# A nanobody interface on a Paenibacillus GerMN domain

A phenylalanine in a loop just beyond a helix marks the site studied here, on a GerMN domain-containing protein from Paenibacillus. Both CDR1 and CDR2 of the starting nanobody lean on its ring, while CDR3 lies against nearby hydrophobic side chains. All structures and binding outcomes below are computed predictions, not measurements.

Target sequence: MWKDEIILNKLEVSHGNIILDLHVPPTALLGSGGEQFAIEALKHTFFQFGEVSSIELLVDGEHKESLMGHIDLERPMIRNEDREH

Starting nanobody: QVQLQESGGGLVQAGGSLRLSCAASGSTSNIIYMGWYRQAPGKQRELLASIISGGLAEYADSVKDRFTISRDNAKNTVYLQINSLKPEDTAVYYCNSKYLNYRLLPEDYWGQGTQVTVSS

Co-folded model of the target and the binder:
């Protein structure tokens, strides 16, 4: 079985804010642990770019409570610099 | 799933200019970043300029006054304009892309490189 890819519908950048719109096909759905890992990977991926200060995540153009139904999404996501100890 | 092809290299006199191109093909909708690197013989590959999809450009300090990265979204192509070239800019220039995979992690794809040779 071929794994489906999460599809990038849109990536927009304005004043350090990323608007990231994704399509999650049913075959890309994960359990809560996998979803948490995917969210942290997404933050790590985009916050590696020094200009990026926040991420607004959409699913098929809509603000959803979660990416895949398990983990509540921050709106917006911000860098963890203020949260690290 | 992404193929990159560089072009535009060649021999140029010091003080001259070249425009390098990198055309992306394949599964290009998930590309989030494209960057230009170079590598001279015996040296490590170094980042020169990069652009996140949506238009943010970054430059290495060593080239920021002379190099410009730009993108043509219709052609899935990025360019590197390299001006005021010096003999120390002689290197193979590589295009890189980062592709957002199904785990939301970046996968790197590289072109084969294009030679730039700057004569004094």
């Amino acid at each position: 079985m071929w794994k489906d890819e999460i599809i990038l519908n849109k990536l927009e950048v304005s004043h350090g804010n990323i608007i990231l719109d994704l399509h999650v096909p049913p075959t890309a759905l994960l359990g809560s642990g996998g979803e948490q890992f995917a969210i942290e990977a997404l933050k790590h991926t985009f916050f590696q770019f020094g200009e990026v200060s926040s991420i607004e995540l959409l699913v098929d153009g809509e603000h959803k409570e979660s990416l895949m139904g398990h983990i509540d999404l921050e709106r917006p996501m911000i860098r963890n610099e203020d949260r690290e100890h | 799933q992404v193929q990159l092809q560089e072009s535009g290299g060649g021999l140029v006199q010091a003080g001259g200019s070249l425009r390098l191109s990198c055309a992306a093909s394949g599964s290009t909708s998930n590309i989030i970043y494209m960057g230009w690197y170079r590598q001279a013989p015996g040296k490590q590959r170094e980042l020169l300029a990069s652009i996140i999809s949506g238009g943010l450009a970054e430059y290495a300090d060593s080239v920021k006054d002379r190099f410009t990265i730009s993108r043509d979204n219709a052609k899935n192509t990025v360019y590197l304009q390299i001006n005021s070239l010096k003999p120390e800019d002689t290197a193979v220039y590589y295009c890189n892309s980062k592709y957002l995979n199904y785990r939301l992690l970046p996968e790197d794809y590289w072109g084969q490189g294009t030679q730039v040779t700057v004569s004094s």

Both chains are numbered sequentially, without an antibody scheme. Each step mutates the incumbent, the best design so far, and is compared with it.

## CDR3 and the neighboring loops

Step 1, K98→L + L100→W, changes CDR3 residues that only graze target Q48 and L22, respectively. Predicted binding is reduced, and no reliable pose emerges. Tryptophan may be too bulky here, though losing the lysine could also matter.

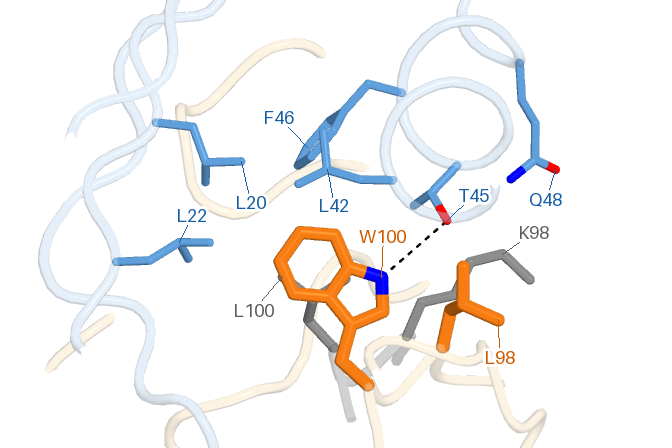
K98→L + L100→W near target L22, F46 and Q48, with old side chains in gray, new ones in orange and target residues in blue. These views use one predicted model apiece and draw its polar contacts as dashes; only those that persist from model to model count as bonds in the text.

In step 2, N30→S + L56→R, the CDR1 asparagine hydrogen-bonds to the backbone of target I6 and L8, and the CDR2 leucine rests on target V13 and E51. The calculation strongly disfavors the pair and cannot place it with confidence. Serine may be too short for those bonds, and arginine may suit the valine poorly despite the nearby acid.

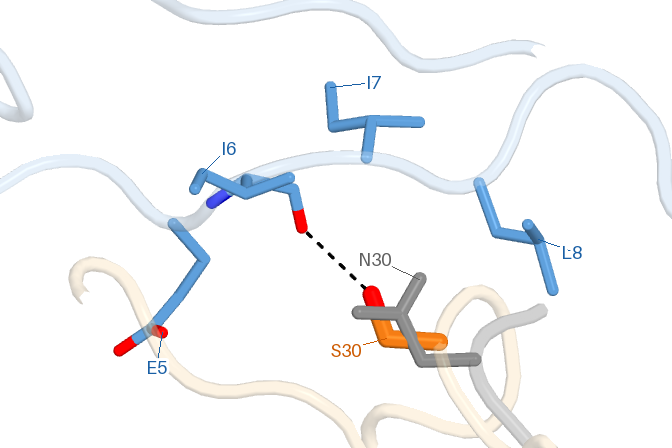
N30→S beside target E5, I6, I7 and L8.

Step 3 makes S53→G + L100→Y, at residues that brush target L11 and L22. The predicted effect is strongly negative, with no dependable pose. Glycine could loosen CDR2, or an aromatic ring at binder position 100 could crowd the interface.

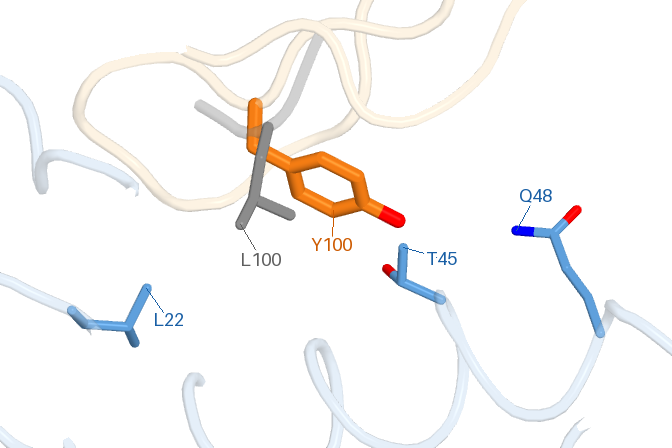
L100→Y, overlaid on the incumbent's pose, near target L22, T45 and Q48.

Step 4, L100→M + L104→F, pairs the light contact with target L22 and a central one: binder L104 sits against target I6, L22, A38 and L42. The variant is disfavored by the calculation. Both replacements remain hydrophobic, and without a trustworthy pose neither can be singled out.

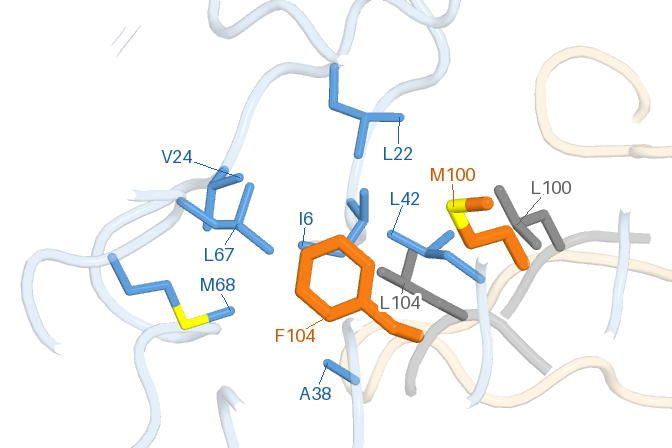
L100→M + L104→F among target I6, L22, A38, L42 and L67.

## The strand contacts of CDR1 and CDR2

Step 5 introduces S53→K + G54→R + L56→D. The serine skims target L11, the glycine skims L11 and V13, and the leucine covers V13 and E51. Predicted binding falls sharply and the pose is uncertain. Charges probably fit this partly nonpolar surface badly, and the aspartate may repel target E51.

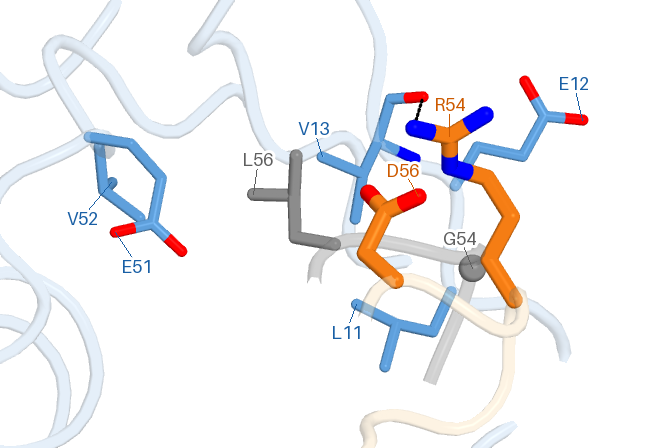
G54→R + L56→D near target L11, E12, V13 and E51.

Step 6, N30→S + L56→R + R103→Y, repeats step 2 and also replaces an arginine at the fringe of target L30, A38 and A41. The predicted effect is again strongly negative, with no convincing placement. Whatever tyrosine contributes, it does not rescue the other mutations.

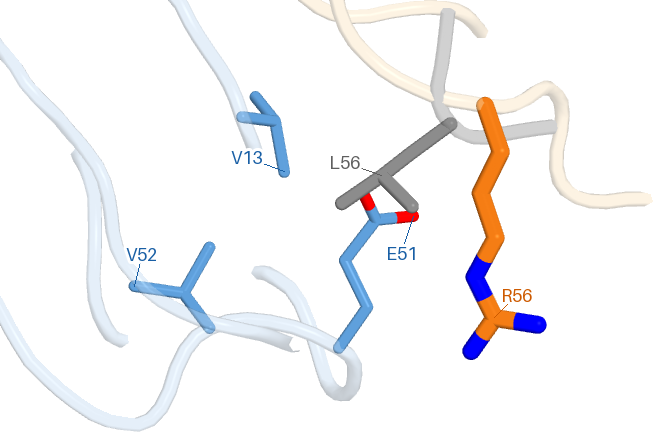
L56→R beside target V13, E51 and V52.

In step 7, I32→M + Y102→F, the isoleucine contacts target L11 and F46, while the tyrosine lies against target K3 and hydrogen-bonds to it. Predicted binding is reduced, and the pose is unresolved. Losing the hydroxyl, or exchanging a branched side chain for a flexible one, could be responsible.

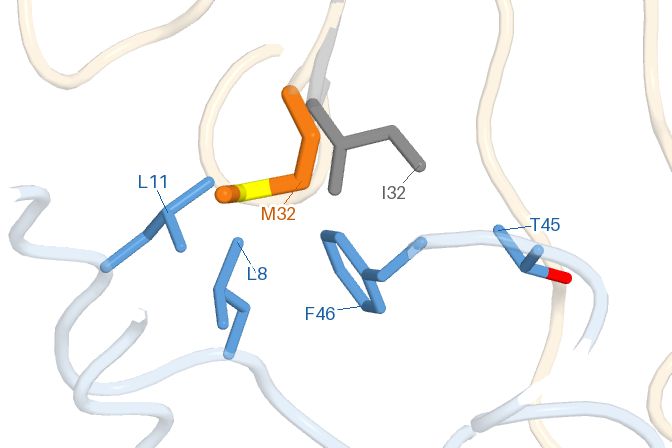
I32→M, overlaid on the incumbent's pose, near target L8, L11, T45 and F46.

Step 8 is S29→H + L56→F, replacing a serine marginal to target L8 and the leucine on target V13 and E51. The calculation disfavors it. Yet the histidine bonds to the backbone of target L8, and the phenylalanine keeps the leucine's partners while adding target V52. These contacts do not explain the decline.

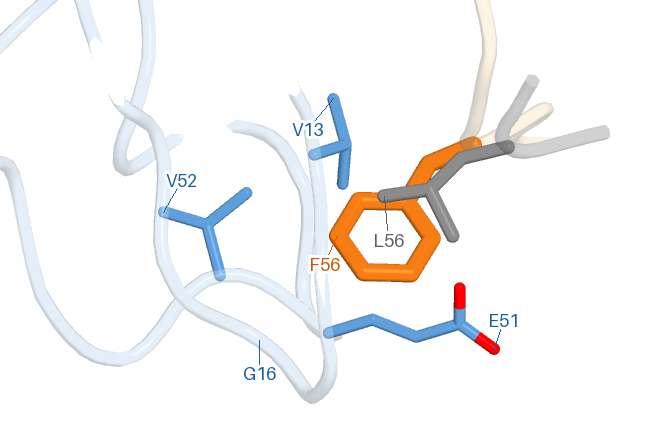
L56→F with target V13, G16, E51 and V52.

## The helix and the target's N-terminal segment

Step 9, I31→L + L105→S, alters a slight contact with target L8 and a firmer one with A41 of the target helix. Predicted binding is greatly reduced, leaving no credible pose. A small polar serine plausibly covers the helix poorly, although the CDR1 mutation may contribute.

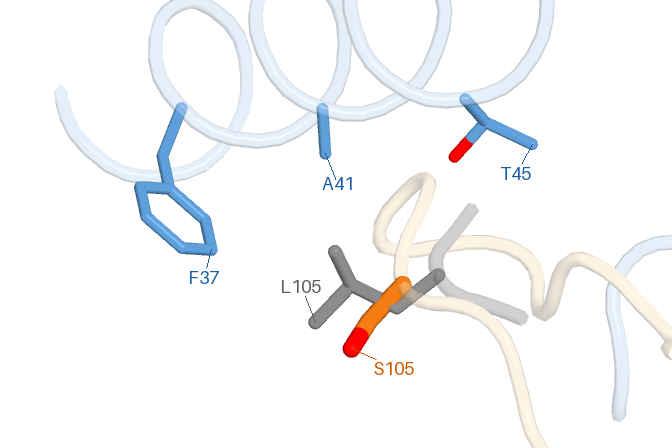
L105→S, overlaid on the incumbent's pose, near target F37, A41 and T45.

Step 10 makes Y99→W + L105→P, where the tyrosine hydrogen-bonds to target E5 and the leucine meets target A41. The predicted effect is negative. Tryptophan lies against E5 without the bond, proline contacts target F37 instead, and binder L104 loses target L22 and L42. Proline may reshape CDR3 and unseat its neighbor.

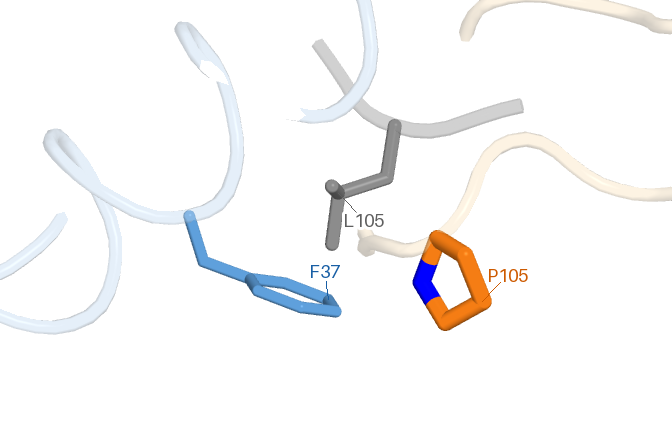
L105→P beside target F37, with the old binder overlaid on the new pose.

Step 11 combines N30→H + A57→Y + R103→L. The asparagine holds the backbone of target I6 and L8, the alanine grazes target E51, and the arginine skirts target L30, A38 and A41. This combination is disfavored by the calculation. Histidine keeps the I6 bond and touches target I7 but gives up the L8 bond. Tyrosine stays peripheral, and leucine settles on target L30. Asparagine's amide, both donor and acceptor, may suit this backbone better. The starting nanobody remains the incumbent.

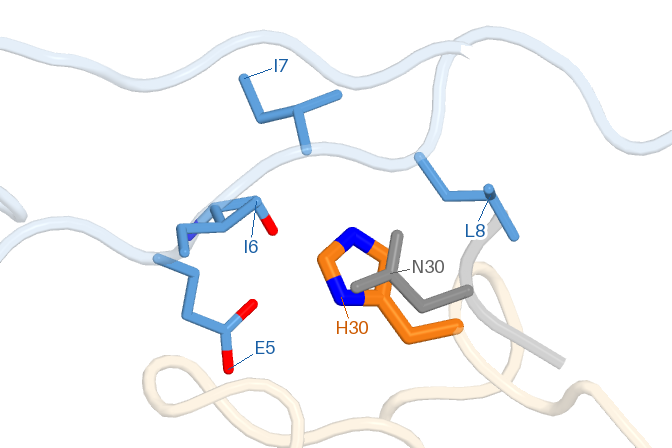
N30→H along target E5, I6, I7 and L8.

## The surface around target F49 and the CDR3 patch

Step 12 is I52→L + G54→A + E58→R. The isoleucine contacts target L11, F46 and F49, the glycine skims target L11 and V13, and the glutamate lies against the like-charged target E51. Predicted binding is improved, and all three mutations enter the incumbent. Leucine keeps F46 and F49, alanine meets target L11 and E12, and arginine lies on F49. Binder Y33 gains target T45 and a hydrogen bond to Q48, while binder I32 and L104 lose target L11 and L42, respectively. Relief of charge repulsion is a likely contributor, though it is not tested alone.

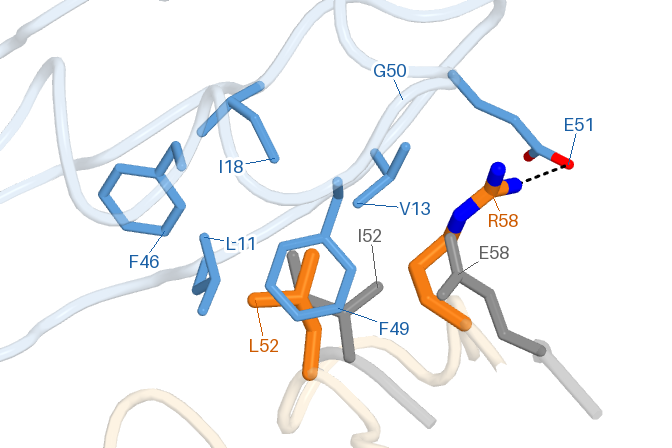
I52→L + E58→R near target L11, F46, F49 and E51.

Step 13, R58→Y + N101→L + Y102→Q, replaces the arginine on target F49 and CDR3 residues that now only brush target I6. The calculation strongly disfavors the variant and yields no reliable pose. The arginine's charge may matter, or the CDR3 residues may support their loop's shape.

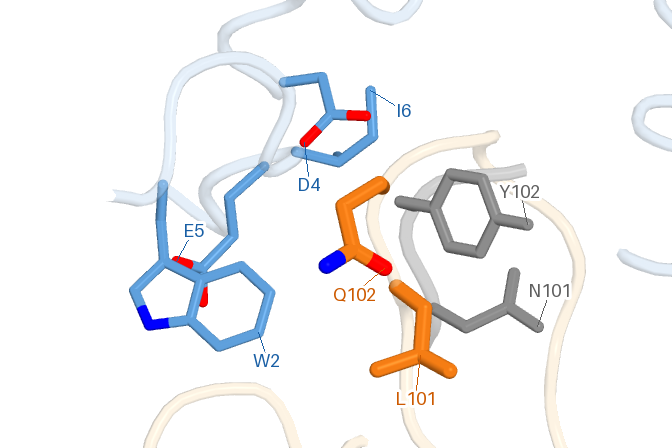
N101→L + Y102→Q near target W2, D4, E5 and I6.

In step 14, L56→V + L104→F, the first leucine rests on target V13 and E51, and the second on target I6, A38 and L67. The predicted effect is positive, and both mutations are carried forward. Valine keeps its predecessor's partners and adds target F49. Phenylalanine extends to target L22 and L42, and binder P106 gains target A41. The ring appears to fill this hydrophobic patch more fully. It also featured in step 4, so that loss may reflect L100→M or the earlier CDR2 sequence.

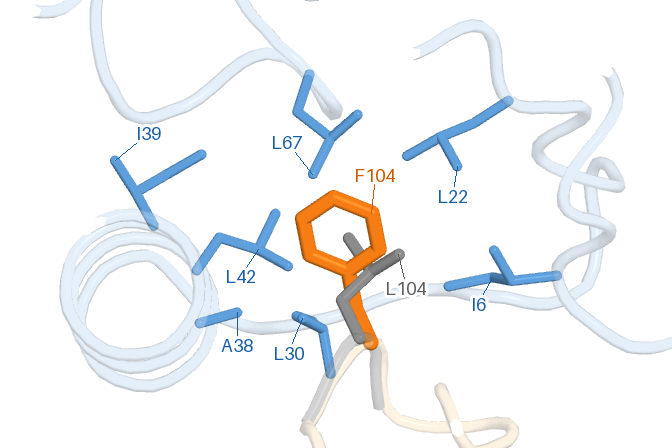
L104→F among target I6, L22, L30, A38, L42 and L67.

Step 15 makes Y33→F + V56→T. The tyrosine contacts target T45 and F49 and hydrogen-bonds to Q48, while the valine touches target V13, F49 and E51. Predicted binding drops steeply. Phenylalanine keeps the packing without the bond, and threonine retains only faint contact. Binder I32 loses target T45 and binder F104 trades target L42 for V24, while binder Y102 and R103 gain target K3 and L30. A hydroxyl at the largely nonpolar contact of position 56 may be costly, but the mutations are not separated.

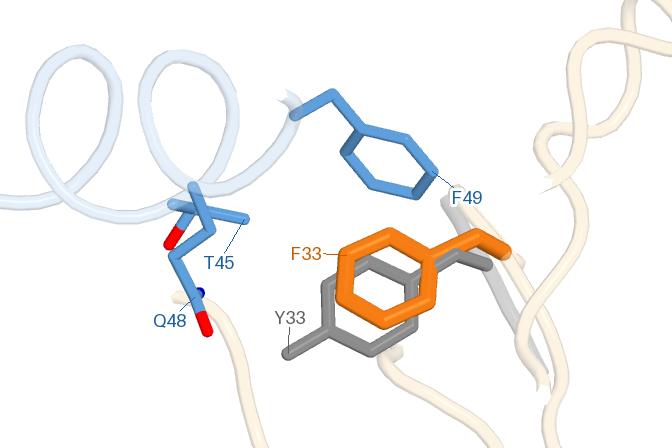
Y33→F beside target T45, Q48 and F49.

Step 16, Y33→A + A57→T, replaces the same tyrosine on target T45, Q48 and F49, together with an alanine that grazes F49. The calculation favors this variant, which becomes the incumbent. Alanine has no stable target contact, and threonine remains peripheral. Binder R58 shifts its hydrogen bond with target Q48 to that residue's backbone, binder I32 exchanges target T45 and F46 for L11, and binder R103 reaches target L30. Removing the ring may let the loops resettle. The tyrosine's hydrogen bond appears dispensable, which makes V56→T the likelier liability in step 15.

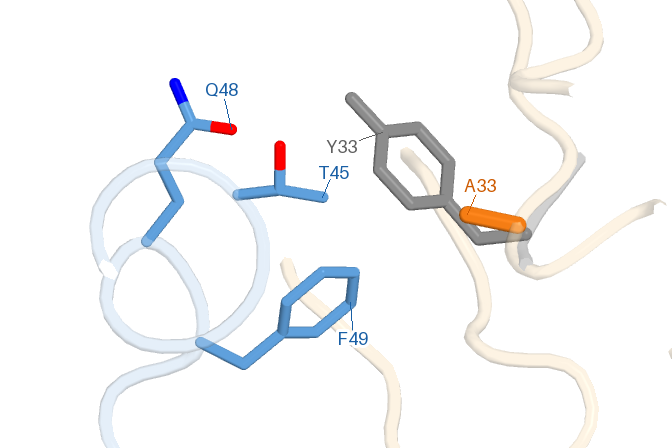
Y33→A beside target T45, Q48 and F49.

## The assembled interface

The best design carries Y33→A + I52→L + G54→A + L56→V + A57→T + E58→R + L104→F. Its predicted binding is much improved over the start, and its interface is modelled with confidence.

Final nanobody: QVQLQESGGGLVQAGGSLRLSCAASGSTSNIIAMGWYRQAPGKQRELLASILSAGVTRYADSVKDRFTISRDNAKNTVYLQINSLKPEDTAVYYCNSKYLNYRFLPEDYWGQGTQVTVSS

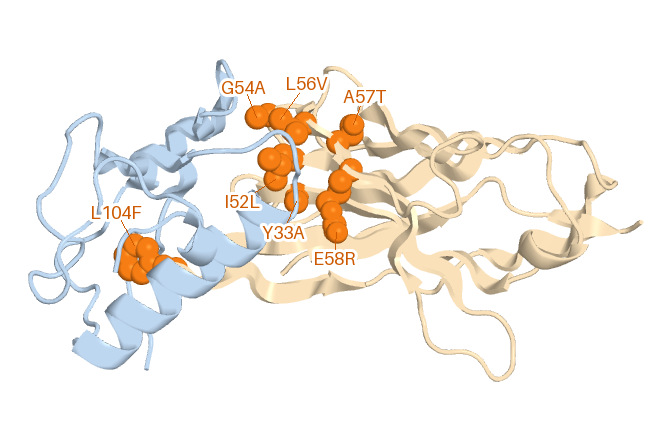
The final complex, with the target in pale blue, the binder in pale orange and side chains that differ from the start as orange spheres.

The predictions favor hydrophobic coverage of this target, bordered by backbone hydrogen bonds. In CDR3, they favor an aromatic residue at 104, against target I6, L22, V24, L30, A38 and L67. Binder L100 supports it at target L22, while L105 and P106 cover the helix from target F37 to T45. In CDR2, they favor compact aliphatic residues at 52, 54 and 56, over target L11, V13, F46 and F49, with arginine at 58 against target Q48 and F49. In CDR1, they favor asparagine at 30 for the backbone of target I6 and L8, isoleucine at 32 on target L11, and a small residue at 33.

The calculation disfavors variants with charged, polar or aromatic residues at binder position 56, and those replacing binder N30, L100 or L105. An acid facing target E51 also seems best avoided. Because every step changes several residues, these preferences for individual positions remain inferences.